# Minibinder design against a Photinus pyralis lipocalin-family protein

The target was the lipocalin/cytosolic fatty-acid binding domain-containing protein of Photinus pyralis.

Target sequence: MVQITGKYKLQKCENASEFTNAIGVPAHADKLSDPGLEVNVTLDGKVYTFDYGFTRFRVMLDQEWIEPLIACPVKLKNTAKLDGNTLTVSTTADDGRYGTRVYDFTQKGFVQTLTVMNVTAKRHFARVN

Starting binder: MEELSDDGYRALWKIALAIIFEISISEEDAEAIMREAFPDEDSEDRRQAAELVREWLEERRRR

A model of the two together, with the target as the first chain:
């Protein structure tokens, strides 16, 4: 098993403009591809934490979690599974939209593949010691 | 109990997707998206949406 815990820095982003347009935030493509972006990833039991400093995300294996705004009619149901060194997070919305986040970890970093409906972007992160 | 307009729900949906897909979205970025959806700066819908987004971002940082 590749050691996942560590600090990673974004090196390259593919298809950022089309992806951000697909999710409705085209003005923020530079935020998806920001070369200064760093993330601290930790794994504790079945919980991954992706910590960007100003925000962080938790991904939980073997359970479903929901990311709704209380007043929002759209609920985002998430599940996650680990297969070898590949973490896959699947997200579905009540209105039929769906997406995935796939993290392919290696000794040198990870590649994050983001998909919403038919649009895919990739972010390449390198491990930083 | 007020319901957000269609533009309000669309703005929150965009912010939620950006957060879920780990786009580096700050409070300032979320405010820009909401400004496009709620051009009236004193709108009650805008205040409610901003509070929900702030609480959502804080919850993600706590754990």
């Amino acid at each position: 098993m590749v050691q996942i815990t560590g600090k990673y820095k974004l090196q390259k982003c593919e298809n950022a403009s089309e992806f951000t347009n697909a999710i409705g935030v085209p003005a923020h493509a530079d935020k998806l591809s920001d070369p200064g972006l760093e993330v601290n990833v930790t794994l504790d039991g079945k919980v991954y934490t992706f910590d960007y400093g100003f925000t962080r995300f938790r991904v939980m294996l073997d359970q479903e979690w929901i990311e709704p705004l209380i007043a929002c009619p759209v609920k985002l149901k998430n599940t996650a599974k680990l297969d070898g060194n590949t973490l896959t997070v699947s997200t579905t919305a009540d209105d039929g939209r769906y997406g995935t986040r796939v993290y392919d970890f290696t000794q040198k970093g990870f590649v994050q593949t983001l998909t919403v409906m038919n649009v895919t972007a990739k972010r390449h992160f390198a491990r930083v010691n | 109990m007020e319901e957000l307009s269609d533009d309000g729900y669309r703005a929150l949906w965009k912010i939620a997707l950006a957060i879920i897909f780990e786009i580096s979205i700050s409070e300032e970025d979320a405010e820009a998206i909401m400004r496009e959806a709620f051009p009236d700066e004193d709108s009650e819908d805008r205040r409610q949406a901003a509070e929900l987004v702030r609480e959502w971002l804080e919850e993600r940082r706590r754990r």

All structures and effects on binding described here were predicted by computation, not measured in a laboratory.

Step 1. Swapping binder Lys14 to Thr and Leu52 to Tyr raised predicted affinity, and the pair was kept. The starting binder could not be placed reliably, but now Thr14 in helix 1 rested on target Gly24, and Tyr52 in helix 3 lay against target loop residues Ala71, Cys72 and Pro73. Either swap, or both, may have helped seat the helices.

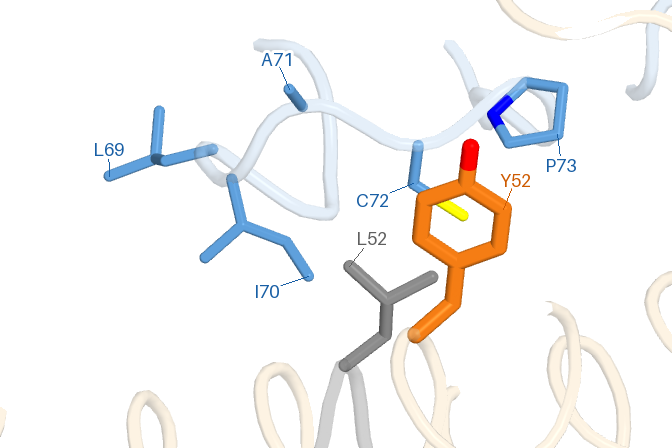
Leu52 to Tyr near target Ala71, Cys72 and Pro73, with the old side chain gray, the new one orange and target residues blue. Here and below, any dashes link polar atoms that lie close in one sampled model; the text follows the consensus of the predictions, so the two can differ.

Step 2. With Glu22 changed to Asn, the modelled interface was about as stable as before, and the running best stood. This binder loop glutamate had formed salt bridges with target Arg101 and Arg123 and hydrogen bonds with Tyr52, Tyr103 and Gln112. Asparagine retained the packing against target Tyr52 and Phe57 and hydrogen-bonded to Tyr52 and Arg123, suggesting that a neutral polar group could suffice.

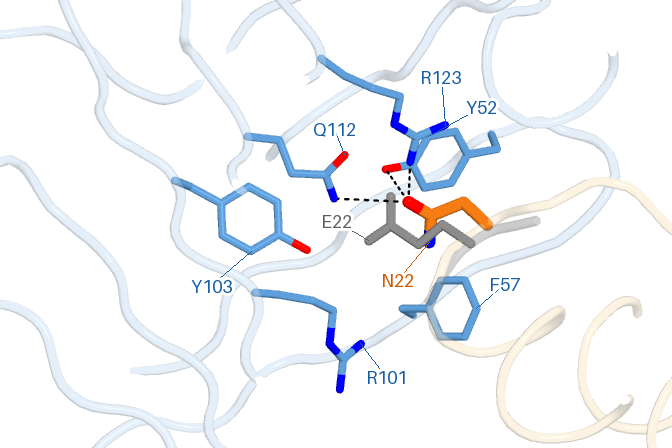
Glu22 to Asn among target Tyr52, Phe57, Arg101 and Arg123.

Step 3. A variant with Phe21 to Ser, Arg60 to Lys and Arg62 to Lys was predicted to bind worse than the running best. Its placement became uncertain. Phe21 had nestled among target residues including Phe19, Ile23 and Leu114, Arg60 had paired with target Glu67, and Arg62 had grazed target Arg56. Emptying the hydrophobic pocket seemed the likeliest cause, though that swap was not isolated.

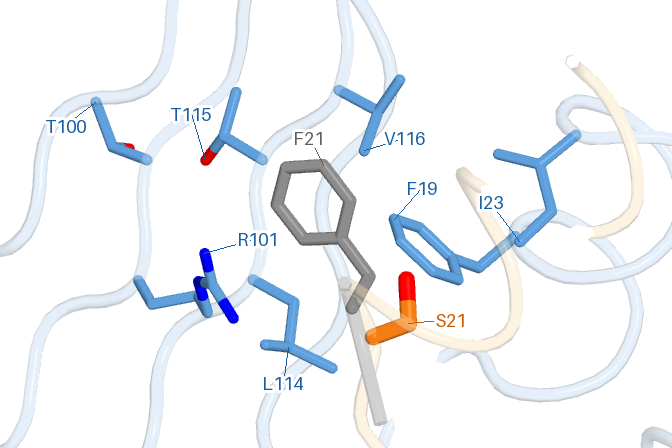
Phe21 to Ser beside target Phe19, Ile23 and Leu114.

Step 4. Thr14 to Phe greatly destabilized the computed complex. No dependable binding position remained. Threonine had sat against target Gly24, and so close to the target's backbone there was probably no room for a ring.

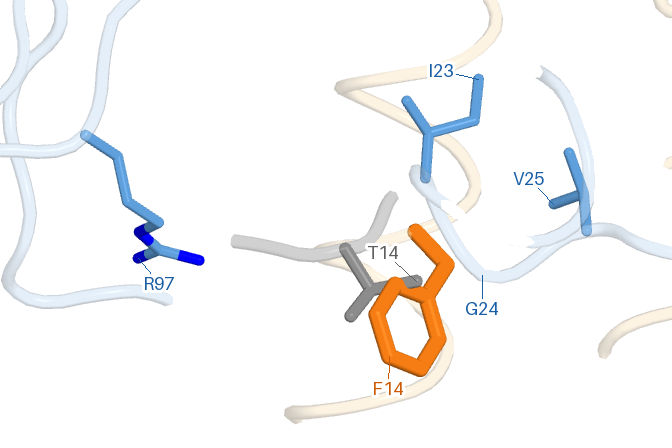
Thr14 to Phe near target Ile23, Gly24 and Val25.

Step 5. The predicted effect of Thr14 to Met on binding was unfavorable. The contact with target Gly24 again gave way to an uncertain placement, suggesting that even a flexible side chain could be too long here.

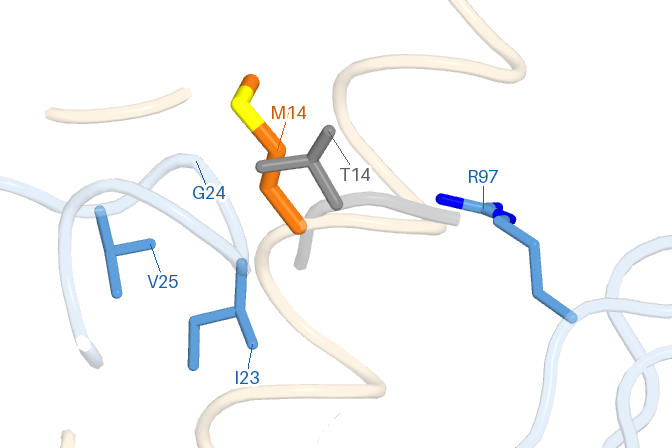
Thr14 to Met near target Gly24, Val25 and Arg97.

Step 6. The mutant carrying Trp13 to Arg, Glu22 to Asn and Glu59 to Met was expected to bind much like the running best, and was not kept. Arg13 traded some packing for a salt bridge with target Asp95, Asn22 lacked glutamate's salt bridges, and Met59 lost a hydrogen bond to the backbone of target Leu69. The binder's tail also lost backbone hydrogen bonds to target Arg56 and Arg58. Gains and losses may have cancelled.

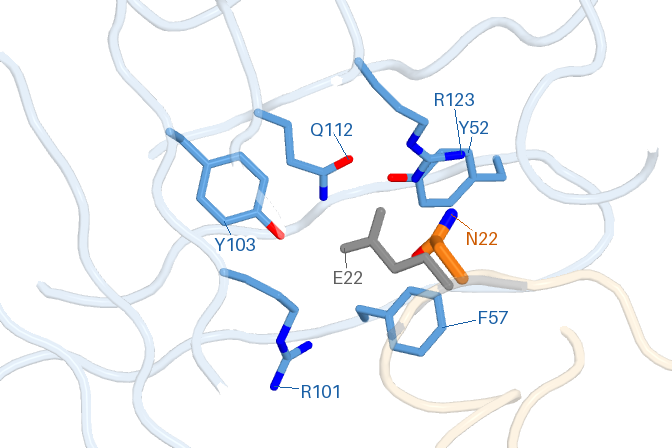
Glu22 to Asn with target Tyr52, Tyr103, Gln112 and Arg123.

Step 7. Glu22 to Tyr, Ile33 to Ala and Glu59 to Gly sent predicted affinity sharply down. The binder had no convincing placement. Tyrosine may have crowded glutamate's polar site, while the other swaps cut back side chains that had touched target Val25 and His28, and Leu69 and Ile70, respectively. Their contributions could not be separated.

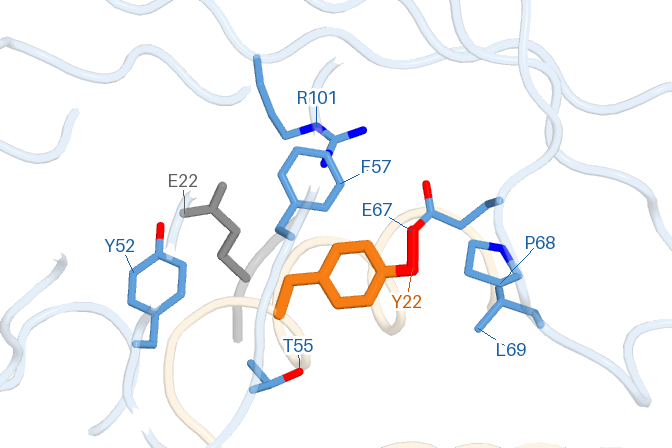
Glu22 to Tyr near target Tyr52, Phe57 and Arg101.

Step 8. After Glu22 to Arg, the modelled interface was less stable. The binder could not be positioned with confidence, plausibly because a positive charge was repelled by target Arg101 and Arg123, glutamate's former partners.

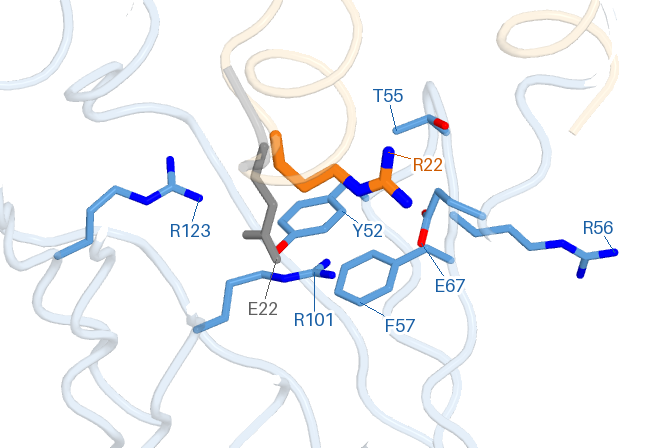
Glu22 to Arg near target Tyr52, Arg101 and Arg123.

Step 9. Combining Thr14 to Phe with Ile25 to Gly gave worse predicted binding than the running best. The arrangement of the complex was unresolved. Ile25 had only brushed target His28, so the ring beside target Gly24, already harmful alone, was the stronger suspect.

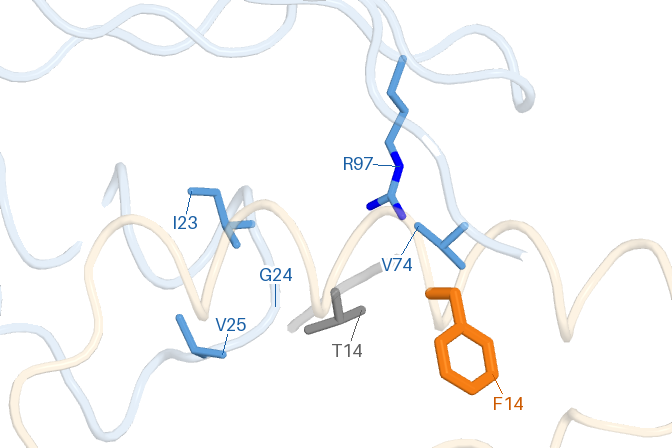
Thr14 to Phe, overlaid on the earlier design's pose, near target Ile23, Gly24 and Val25.

Step 10. Together, Thr14 to Tyr, Trp56 to Arg and Arg63 to Asp severely destabilized the predicted complex. No reliable docking emerged. Another ring at position 14 probably contributed, but the variant also removed the tryptophan lying against target Glu67 and Pro68 and changed the terminal residue that had contacted target Arg56, Arg58 and Leu69.

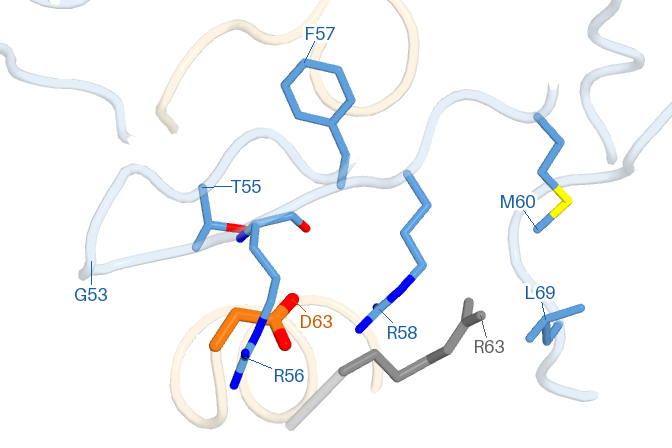
Arg63 to Asp, overlaid on the earlier design's pose, near target Arg56, Arg58 and Leu69.

Step 11. Glu22 to Lys with Asp29 to Glu had a strongly unfavorable effect on computed binding. The placement was again doubtful. The swap in helix 2 preserved the charge that had paired with target Lys31, whereas Lys22 reversed the charge facing target Arg101 and Arg123, making it the more probable cause.

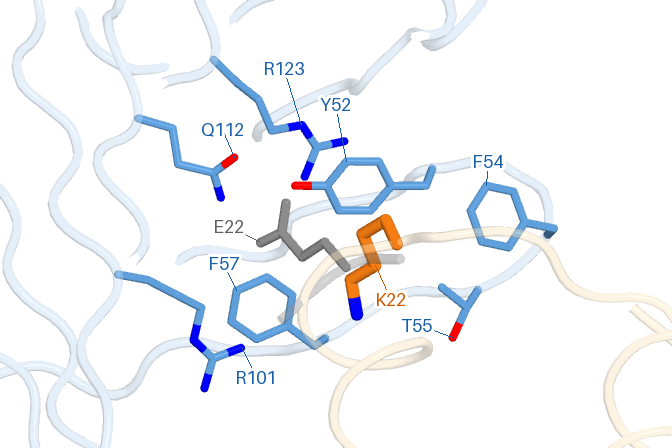
Glu22 to Lys among target Tyr52, Arg101, Gln112 and Arg123.

Step 12. The Leu12 to Phe and Trp13 to Lys mutant was expected to bind less avidly than the running best. It lacked a well-defined position. Leu12 had touched target Pro73 and Val74, and Trp13 had covered target Val74, Lys75, Leu76 and Ala93. Either added bulk at 12 or altered packing at 13 could have disturbed this patch.

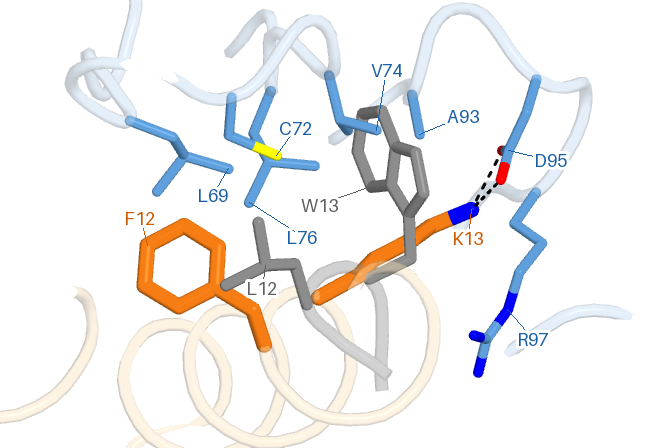
Trp13 to Lys and Leu12 to Phe near target Val74, Leu76 and Ala93.

Step 13. Trp13 to Arg alone raised predicted affinity and entered the running best. Arginine gave up target Lys75, Leu76 and Ala93 but still touched Val74, reached Asp95 and formed a salt bridge with Asp94. A long cationic side chain apparently suited this acidic target loop, so its companions in step 6 may have masked a benefit. Binder Ile25 and Arg60 also gained packing against target His28 and Phe57, respectively.

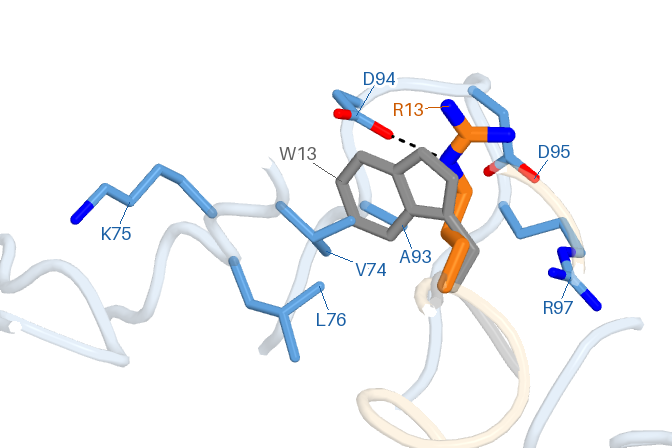
Trp13 to Arg beside target Val74, Asp94 and Asp95.

Step 14. With Asp29 to Val and Arg63 to Ser, the interface was predicted to be less stable. Val29 touched target Lys31 but lost the salt bridge to it and the contact with target His28. Binder Ile23 and Ile25 also lost packing. Ser63 replaced glancing contacts with a backbone hydrogen bond to target Arg56, so the missing aspartate seemed the likelier cost.

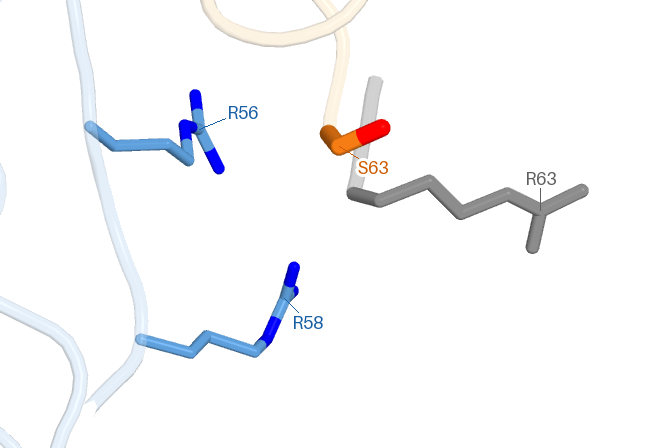
Arg63 to Ser beside target Arg56 and Arg58.

Step 15. The variant with Thr14 to Ile and Ile20 to Glu bound far worse than the running best, according to the prediction. Ile14 still met target Gly24. Ile20 had lain against target Glu67, Leu76 and Thr91; glutamate gained a salt bridge to target Arg101 and a hydrogen bond to Asn78, but sat near the like charge of Glu67. Repulsion and burial of a charge may have outweighed those bonds, though Ile14 could have contributed.

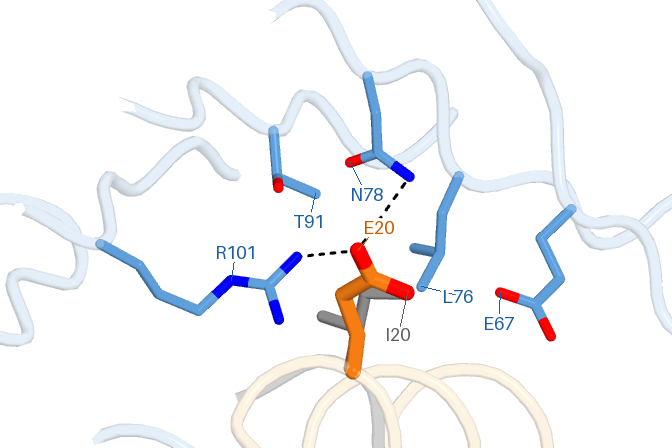
Ile20 to Glu among target Glu67, Leu76, Asn78 and Arg101.

Step 16. Tyr9 to Trp destabilized the modelled complex. The larger ring kept target Pro73 and added Val74, while binder Leu17 gained target Leu76. These contacts did not explain the decline.

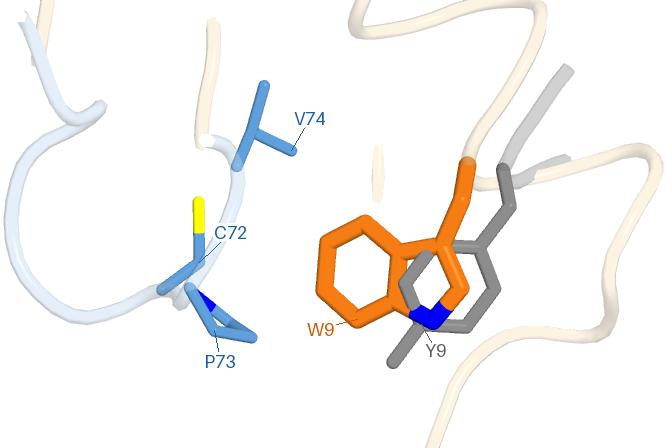
Tyr9 to Trp beside target Cys72, Pro73 and Val74.

Step 17. Ser24 to Arg had a favorable predicted effect on binding and was carried forward. Serine, in the binder's loop, had touched target Phe54 and hydrogen-bonded to the backbone of Lys31. Arginine kept the former contact, bonded backbone to backbone with target Lys31 and also lay against it. The added packing may have outweighed the closeness of two positive charges.

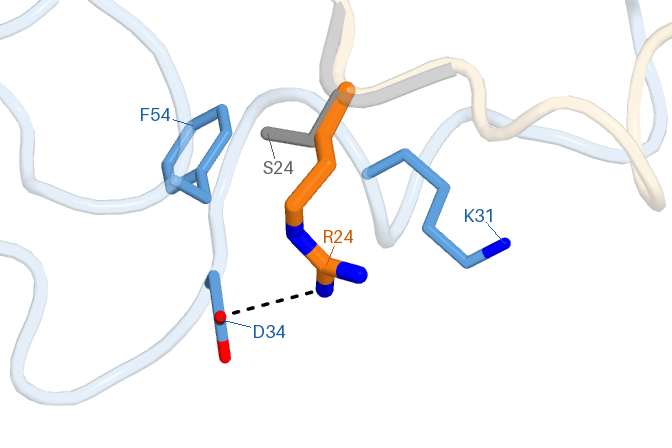
Ser24 to Arg near target Lys31, Asp34 and Phe54.

Step 18. The mutant with Ile25 to Leu, Ala50 to Met and Trp56 to Tyr was expected to bind about as avidly as the running best, and was set aside. Leu25 still touched target His28, position 50 remained without steady contact, and Tyr56 reproduced tryptophan's hydrogen bond to target Glu67 and its packing against Glu67 and Pro68. Similar chemistry apparently did similar work.

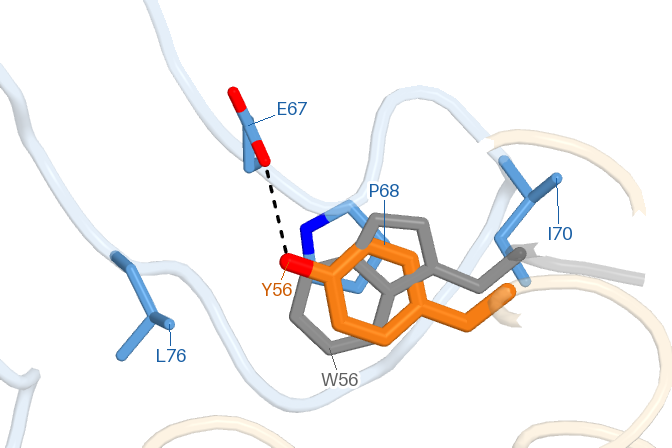
Trp56 to Tyr beside target Glu67 and Pro68.

Step 19. Ala16 to Met, Ala37 to Lys and Arg63 to Gln moved predicted affinity up, and all were kept. Ala16 had touched target Leu76, whereas methionine reached target Pro68, Cys72 and Val74. Lys37 newly skimmed target Gly24, and Gln63 lost a backbone hydrogen bond to target Arg58. Fuller hydrophobic packing at 16 was a plausible explanation, but was not tested alone.

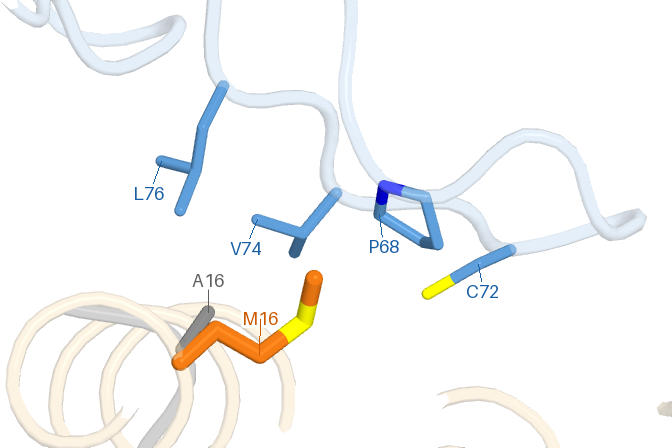
Ala16 to Met among target Pro68, Cys72, Val74 and Leu76.

The design from step 19 was the best overall, with far better predicted binding than the start. It carried Arg13, Thr14, Met16, Arg24, Lys37, Tyr52 and Gln63.

Final binder: MEELSDDGYRALRTIMLAIIFEIRISEEDAEAIMREKFPDEDSEDRRQAAEYVREWLEERRRQ

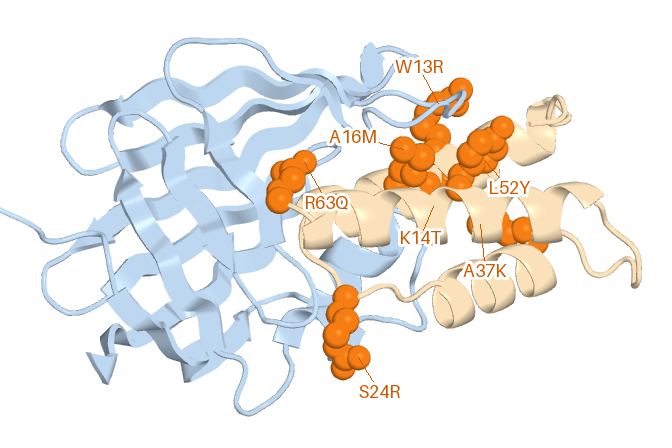
The whole final complex, with the target pale blue, the binder pale orange and side chains that differ from the start as orange spheres.

The predictions favored a binder whose first helix offered hydrophobic side chains at 16, 20 and 21: methionine toward target Pro68 and Val74, isoleucine toward Leu76, and phenylalanine toward Phe19 and Ile23. On that helix they also favored a compact threonine at 14 against target Gly24 and arginine at 13 toward target Asp94 and Asp95.

Beyond it, they favored glutamate or asparagine at binder position 22, aspartate at 29 opposite target Lys31, and arginine at 24, which in the final model also paired with target Asp34. Aromatic side chains at binder positions 52 and 56 lay along the target stretch from Glu67 to Pro73, with tryptophan or tyrosine apparently serving at 56.

The clearest things to avoid were long or aromatic side chains at binder position 14, positive charge at 22 and tryptophan at 9. Glutamate at 20, serine at 21, tyrosine at 22 and valine at 29 were also disfavored in the predictions, although each was seen only alongside other swaps.